The starting design was a 93-residue helical minibinder modelled against a phage head closure protein from Turicibacter sanguinis. All structures and binding effects described here were computed, and none was measured.

Target sequence: MNWYTEEIEILIRKKARPNSLGIIQTEYESLGQFHSSVDPLTLTQSQQKYGMESQSTTEFSIAYHQTIHDLAIIQKKQLFIRFEGLLYRVDRSLYYPTFYCLDACLSFSSTRIDEDV

Starting binder sequence: MERLKRELLEVLEDAERRFRRNRGRMSDDLFEELIRLIRESAREIREAESRKEMVRVSFRLQMDEHKAAVNNPVARELVKDMHEAIVDAFDAN

The predicted pose of the binder on its target:
């Protein structure tokens, strides 16, 4: 059974540098393309899963990946996701270990942003 | 898609019956959470317009139910049985 029916790009923010006009612009480094489940969450669902202060509106889930786990969970680096041309900021990352018959995965509660416009 | 939708709804209905038969073997809070997740997912499956939507809803249900049931062995087995039935429905369609 394949749960991950969409495709996303996971990004990490590079240090901002001025362009040729002296304007500071945000740049992102790609960590690769990943198959993902993409789930729009209601506010209630978001708060029940990610905490009462959560206002994340989209959950992205991927199969366990050691590099992404280390960055998101261990090092707690700020990750971003590009999906269908839109950019999202990861607000919270969860690691789901193997539960009996459900293989390990990573989930990212996220909020759409316009920084890459 | 109508065949898959019908089979998934039957799986969820059967799972709810199994949870209710075991209500006394878990806390009221856990039971109510597991039932709420099933009913919410059933509504979304009835409203789904594609196989991808049904996959998304089913995956979220599996993640959320496995997490909720992690500390209760009876609930874990019930969730496992539902998971296997859901996978079987997708594999058959």
């Amino acid at each position: 059974m394949n749960w991950y029916t969409e495709e996303i790009e996971i990004l990490i923010r590079k240090k901002a540098r001025p362009n040729s006009l002296g304007i500071i612009q945000t740049e992102y480094e790609s960590l690769g393309q990943f198959h993902s489940s993409v789930d729009p969450l209601t506010l209630t669902q978001s708060q029940q899963k990610y905490g009462m202060e959560s206002q994340s509106t989209t959950e992205f889930s991927i199969a366990y990946h050691q590099t992404i786990h280390d960055l998101a969970i261990i090092q707690k680096k700020q990750l971003f996701i590009r999906f269908e041309g839109l950019l999202y900021r990861v607000d919270r990352s969860l690691y789901y270990p193997t539960f009996y018959c459900l293989d390990a995965c990573l989930s990212f509660s996220s909020t759409r942003i316009d920084e890459d416009v | 898609m109508e065949r898959l939708k019908r089979e998934l709804l039957e799986v969820l209905e059967d799972a709810e019956r199994r949870f209710r038969r075991n209500r006394g073997r878990m806390s009221d809070d856990l039971f109510e959470e597991l039932i709420r997740l099933i009913r919410e997912s059933a509504r979304e499956i009835r409203e789904a317009e594609s196989r991808k939507e049904m996959v998304r809803v089913s995956f979220r249900l599996q993640m959320d139910e496995h997490k909720a049931a992690v500390n209760n062995p009876v609930a874990r087995e019930l969730v496992k049985d539902m998971h296997e039935a859901i996978v079987d429905a997708f594999d058959a369609n």

The binder's third helix formed the center of the interface. Its Val55, Phe59 and Gln62 gathered around target Trp3, while its His66 and Val70 met the target loop running from Phe99 to Leu102. Binder Arg56 and Arg60 formed salt bridges with target Asp39, and binder Asp64 formed one with target Lys49. The fourth helix lay along the same loop and the target's N-terminus, and the second helix hydrogen-bonded to target Gln45 and Gln48. Each mutant was made from, and compared with, the best design so far, called the parent sequence.

## Mutant 1: R56M, F59R, Q62N

Predicted binding by the R56M, F59R, Q62N mutant fell far behind that of the parent sequence. In the parent's third helix, Arg56 paired with target Asp39, Gln62 touched target Trp3, and Phe59 lay against target Trp3, Tyr4, Ser37 and Ser61. The mutant could not be placed reliably. A charge in place of the phenyl ring plausibly disrupted aromatic packing, although the three effects could not be separated.

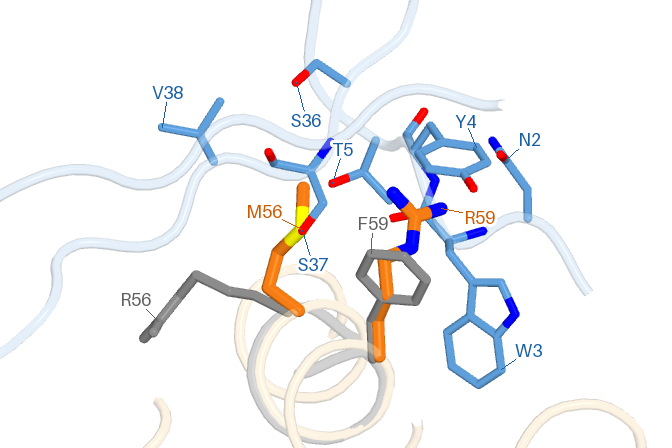
F59R and R56M, laid onto the parent's pose near target Trp3, Tyr4 and Ser37, with old side chains gray, new ones orange and target residues blue. Here and below, any dashes link polar atoms that lie close in one sampled model; the discussion ignores those that don't recur across predictions.

## Mutant 2: F90E

After F90E, the binder was expected to bind far more loosely. Phe90, on its fourth helix, had rested against target Met1, and no dependable binding geometry emerged with glutamate. A carboxylate is a poor partner for methionine, which suggested that this small hydrophobic contact mattered.

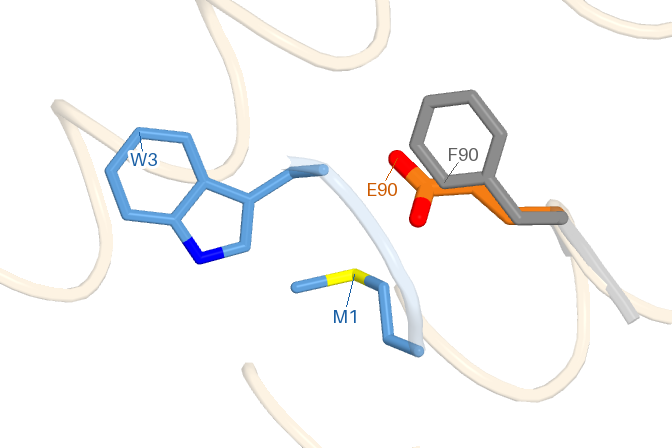
F90E beside target Met1 and Trp3.

## Mutant 3: F59K, M63V, F90V

Introduced together, F59K, M63V and F90V were a large setback for predicted binding. They replaced the binder's rings against target Trp3 and Met1 and shortened the side chain that reached target Cys105. The resulting complex was too uncertain to interpret, but lost hydrophobic packing was a reasonable explanation.

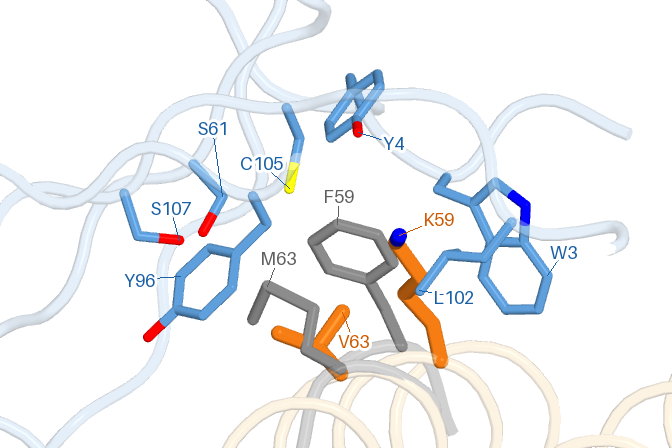
F59K and M63V near target Trp3, Tyr4 and Cys105.

## Mutant 4: K67M, E77W, K80M

The computed effect of K67M, E77W and K80M was about neutral, and they were not retained. The binder's new methionines lay against target Tyr96 and Tyr100 as the lysines had, suggesting that these contacts relied on the aliphatic chain more than the charge. Binder Trp77 made no lasting contact to replace the glutamate's hydrogen bond to target Tyr100, so that bond appeared dispensable.

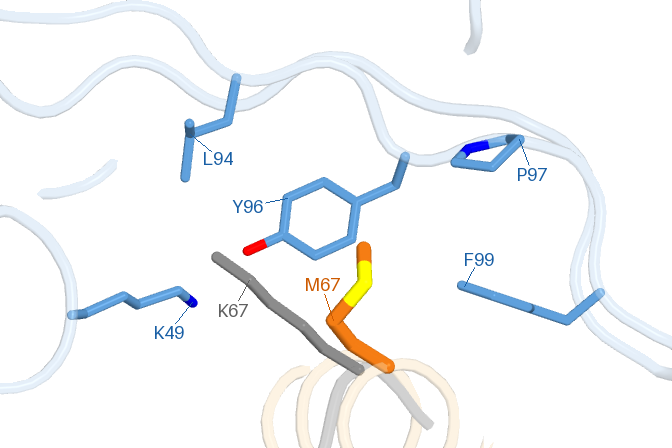
K67M near target Tyr96 and Phe99.

## Mutant 5: V55I

In the model, V55I appeared to leave the binder better at binding the target. Like valine, isoleucine at this third-helix position touched target Met1, Trp3 and Thr5, and its extra carbon probably filled that largely nonpolar space more fully. Binder Asp64 also gained packing against target Lys49. V55I was carried forward into the parent sequence.

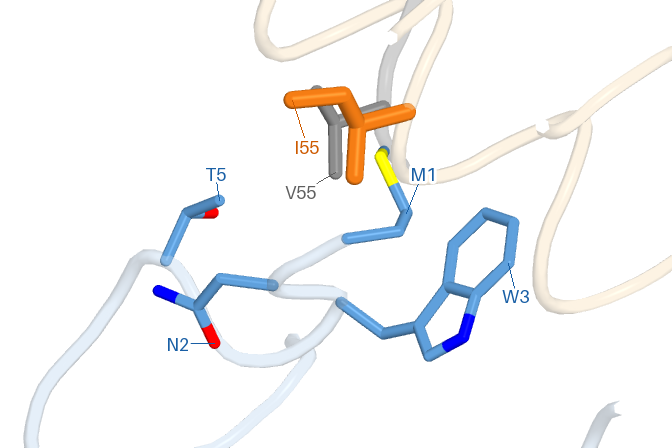
V55I among target Met1, Trp3 and Thr5.

## Mutant 6: Q62R

Set against the new parent sequence, the Q62R mutant was predicted to bind far more weakly. The arginine kept the glutamine's contact with target Trp3, reached target Leu102 and hydrogen-bonded to the backbone of target Cys101. Further along the third helix, Asp64 and Lys67 lost their packing against target Lys49 and Tyr96, respectively. The contacts did not readily explain so large a loss, though confining a charge between nonpolar residues may have been costly.

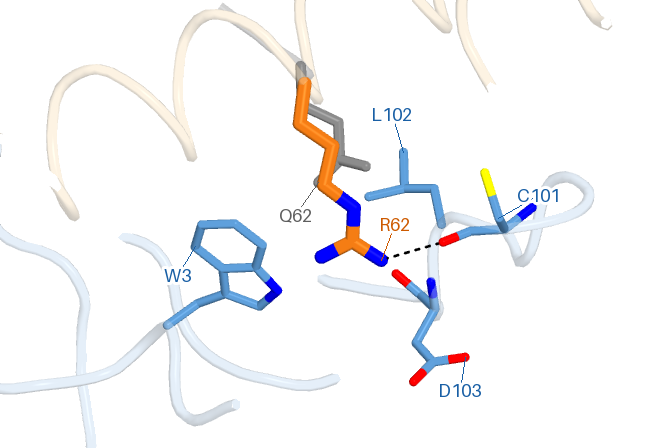
Q62R near target Trp3, Cys101 and Leu102.

## Mutant 7: M63K, H66F, R76Y

Modelled binding by the M63K, H66F, R76Y mutant surpassed that of the parent sequence. Binder Lys63 gave up the methionine's contact with target Cys105 but stayed against Tyr96 and formed a salt bridge with target Glu59, despite the like charge of target Lys49 nearby. Binder Phe66 kept the histidine's contacts with target Phe99 and Leu102 and added Tyr100, a nonpolar ring plausibly suiting this aromatic loop.

On the fourth helix, Tyr76 hydrogen-bonded to the backbone of target Tyr100, whereas arginine had leaned on Phe99. Binder Asp64 also gained a hydrogen bond to target Tyr96. No single substitution could be credited from this comparison, and all three joined V55I in the parent sequence.

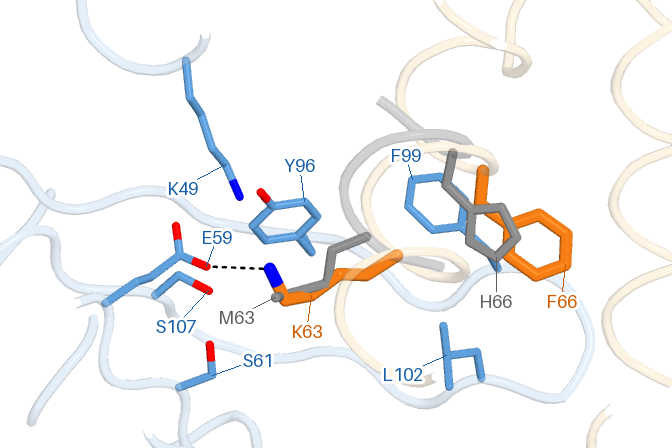
M63K and H66F with target Lys49, Glu59, Tyr96, Phe99 and Leu102.

## Mutant 8: Y76E

After Y76E, the binder was predicted to bind more loosely. The glutamate still touched target Tyr100 but lost the hydrogen bond to its backbone, perhaps because it was shorter and lacked a donor group. Binder Arg60 also lost its salt bridge to target Asp39. This single substitution supported a contribution from Tyr76.

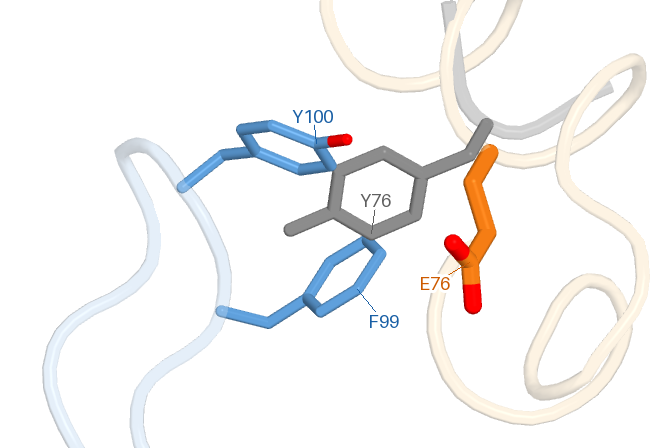
Y76E beside target Phe99 and Tyr100.

## Mutant 9: R36H, K52N, K80F

The combination of R36H, K52N and K80F was a severe setback for computed binding. On the second helix, His36 lost the arginine's hold on target Gln48. Binder Asn52 still touched target Thr5, and Phe80 extended from target Tyr100 to Cys101. Meanwhile, binder His83 and Glu84 lost contact with target Tyr100. The bulky ring may have displaced these neighbors, but its effect was not isolated.

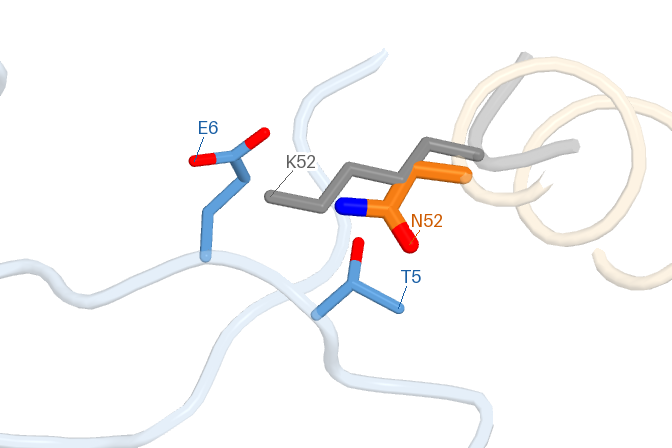
K52N beside target Thr5 and Glu6.

## Mutant 10: R56Q

The predicted effect of R56Q was roughly neutral, and the parent sequence was kept. Binder Arg56 had lain along target Val38, Asp39 and Pro40, whereas glutamine hydrogen-bonded to the Val38 backbone. The salt bridges from binder positions 56 and 60 to Asp39 both disappeared. Either they contributed little, or the new contacts compensated.

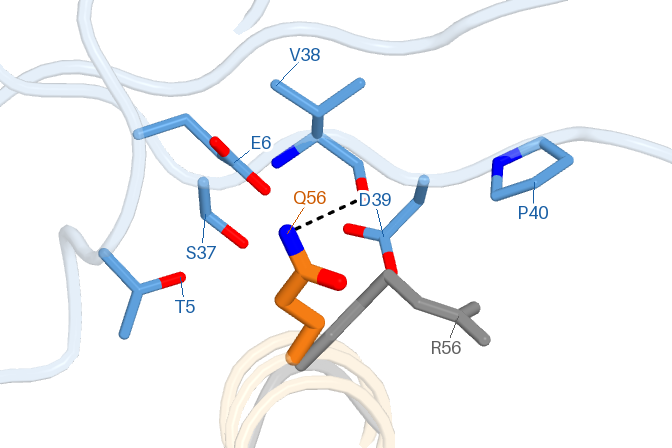
R56Q near target Val38, Asp39 and Pro40.

## Mutant 11: V87A

In the model, V87A left the binder worse at binding the target. Val87 had reached from the fourth helix to target Trp3, while alanine made no persistent contact. A lone methyl group was probably too short to help cover the indole ring.

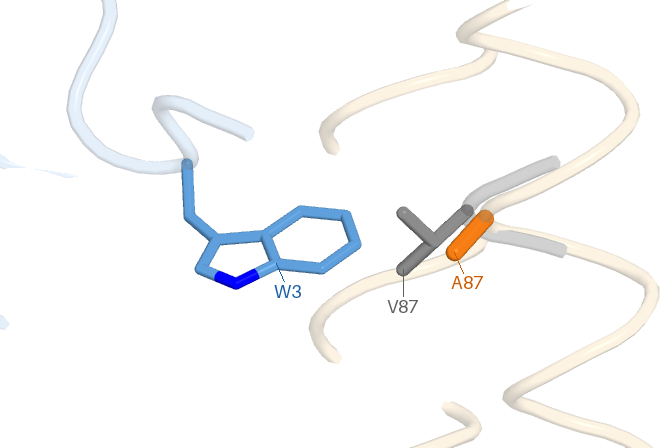
V87A beside target Trp3.

## Mutant 12: K63R, F66R, K80Y

Compared with the parent sequence, the K63R, F66R, K80Y mutant was expected to bind much more weakly. Binder Arg63 kept the bridge to target Glu59 and added hydrogen bonds to Ser61 and Ser107. However, binder Arg66 lost the ring's contacts with target Phe99 and Tyr100, retaining only Leu102, and binder Tyr80 touched target Cys101 instead of Tyr100. The added polar contacts apparently could not make up for poorer packing against the loop.

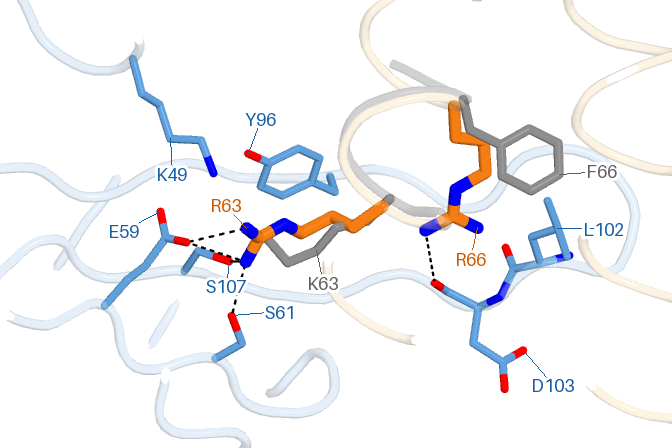
K63R and F66R near target Glu59, Ser61, Leu102 and Ser107.

## Mutant 13: F66L

Predicted binding by the F66L mutant trailed that of the parent sequence by a wide margin. Leucine touched target Phe99 and Leu102 but missed Tyr100, and binder His83 and Glu84 also ceased to pack against that tyrosine. New hydrogen bonds from binder Lys63 to target Ser61 and Ser107 did not offset the loss. Hydrophobicity alone thus seemed insufficient at position 66, where the ring's size and flatness probably mattered.

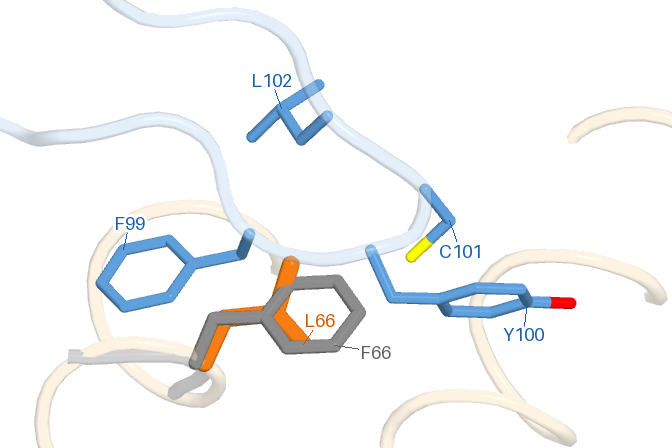
F66L with target Phe99, Tyr100 and Leu102.

## Mutant 14: E40D, K63L, Y76Q

After E40D, K63L and Y76Q, the binder was computed to bind more loosely. Its second-helix Glu40 had only grazed target Gln45 and Gln48, and aspartate made no stable contact. Binder Leu63 lay against target Tyr96, Leu102 and Cys105 but could not pair with Glu59, while binder Gln76 merely brushed target Tyr100. The hydrogen bond from binder Asp64 to target Tyr96 also vanished. These polar losses may together have outweighed the added packing.

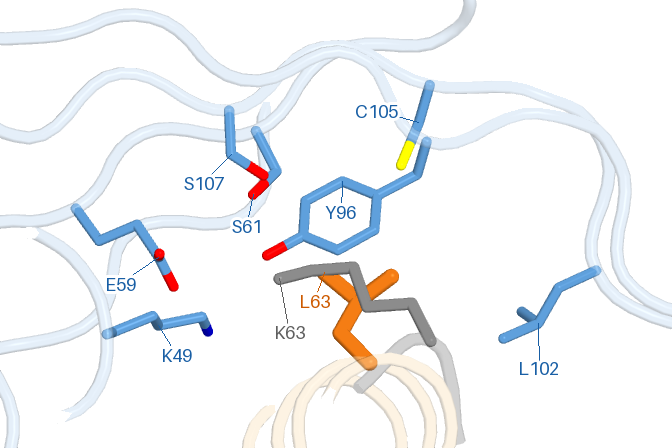
K63L among target Glu59, Tyr96, Leu102 and Cys105.

## Mutant 15: D64Q, N71G, Y76R

Introduced into this binder, D64Q, N71G and Y76R were a setback for predicted binding. Binder Gln64 lost the aspartate's salt bridge to target Lys49 and hydrogen bond to Tyr96, and binder Arg76 lost the bond to the target Tyr100 backbone. Either change could have been responsible. Position 71, in a binder loop, had no lasting target contact before or after, although glycine might have added flexibility.

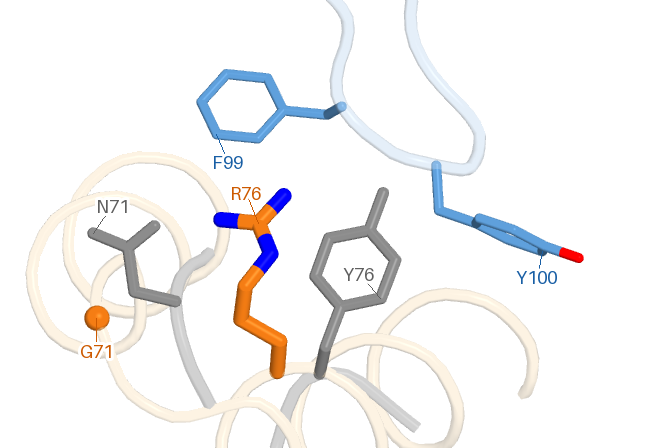
Y76R and N71G shown with target Phe99 and Tyr100.

## Mutant 16: K80R

The modelled effect of K80R was about neutral, and lysine was retained. Both side chains lay against target Tyr100 from the fourth helix. As with the methionine in mutant 4, a long, flexible chain seemed sufficient.

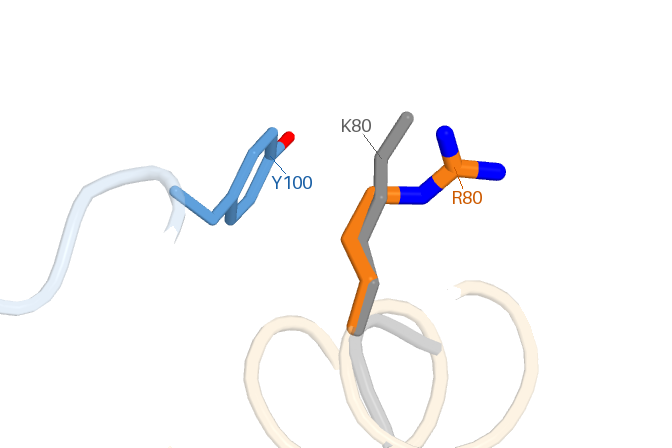
K80R beside target Tyr100.

## Mutant 17: R56H, F66Y, K67N

In the model, R56H, F66Y and K67N left the binder far worse at binding the target. Binder His56 traded the bridge to target Asp39 for hydrogen bonds to Thr5 and the Val38 backbone. Binder Tyr66 kept the phenylalanine's partners, while the shorter Asn67 retained target Tyr96 but lost Phe99. Binder Arg60 also lost its bridge, yet mutant 10 had tolerated losing both. The cause remained unclear, though a poorly accommodated hydroxyl at position 66 or reduced packing at 67 was possible.

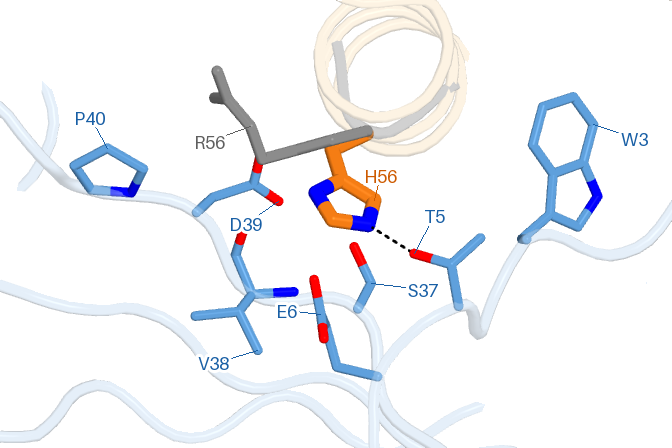
R56H near target Thr5, Val38 and Asp39.

## The resulting design and the target's preferences

The best design was mutant 7, which carried V55I, M63K, H66F and R76Y. It was predicted to bind far better than the starting design, and its interface was modelled with confidence.

Final binder sequence: MERLKRELLEVLEDAERRFRRNRGRMSDDLFEELIRLIRESAREIREAESRKEMIRVSFRLQKDEFKAAVNNPVAYELVKDMHEAIVDAFDAN

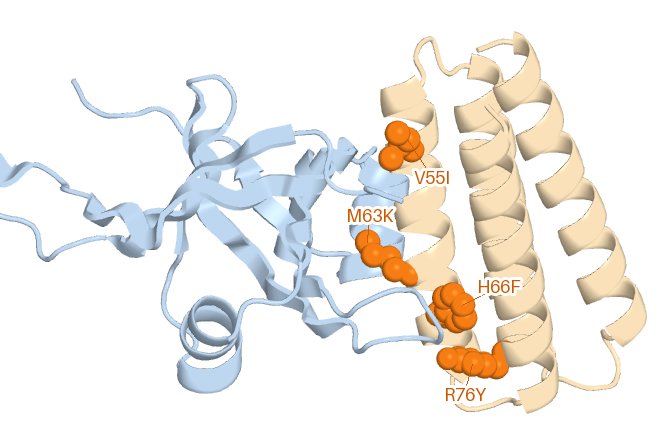
The final complex, with the target pale blue, the binder pale orange and the side chains changed by V55I, M63K, H66F and R76Y as orange spheres.

The predictions favored close packing against two regions of the target. Around target Met1 and Trp3, they favored binder Ile55, Val87 and Phe90, with neutral Gln62 alongside. Binder Phe59 also appeared to belong here, although it was changed only in combinations. At the target's Phe99 to Leu102 loop, they favored phenylalanine at binder position 66 and a tyrosine at 76 able to reach the Tyr100 backbone. On less direct evidence, they also favored binder Lys63 and Asp64 opposite target Glu59 and Lys49.

Binder position 56 tolerated glutamine, and position 80 tolerated long, flexible side chains. The predictions argued against placing charges at binder positions 59, 62, 66 or 90, shrinking the side chains at 66 or 87, and accepting extra hydrogen bonds at the expense of packing around target Tyr100.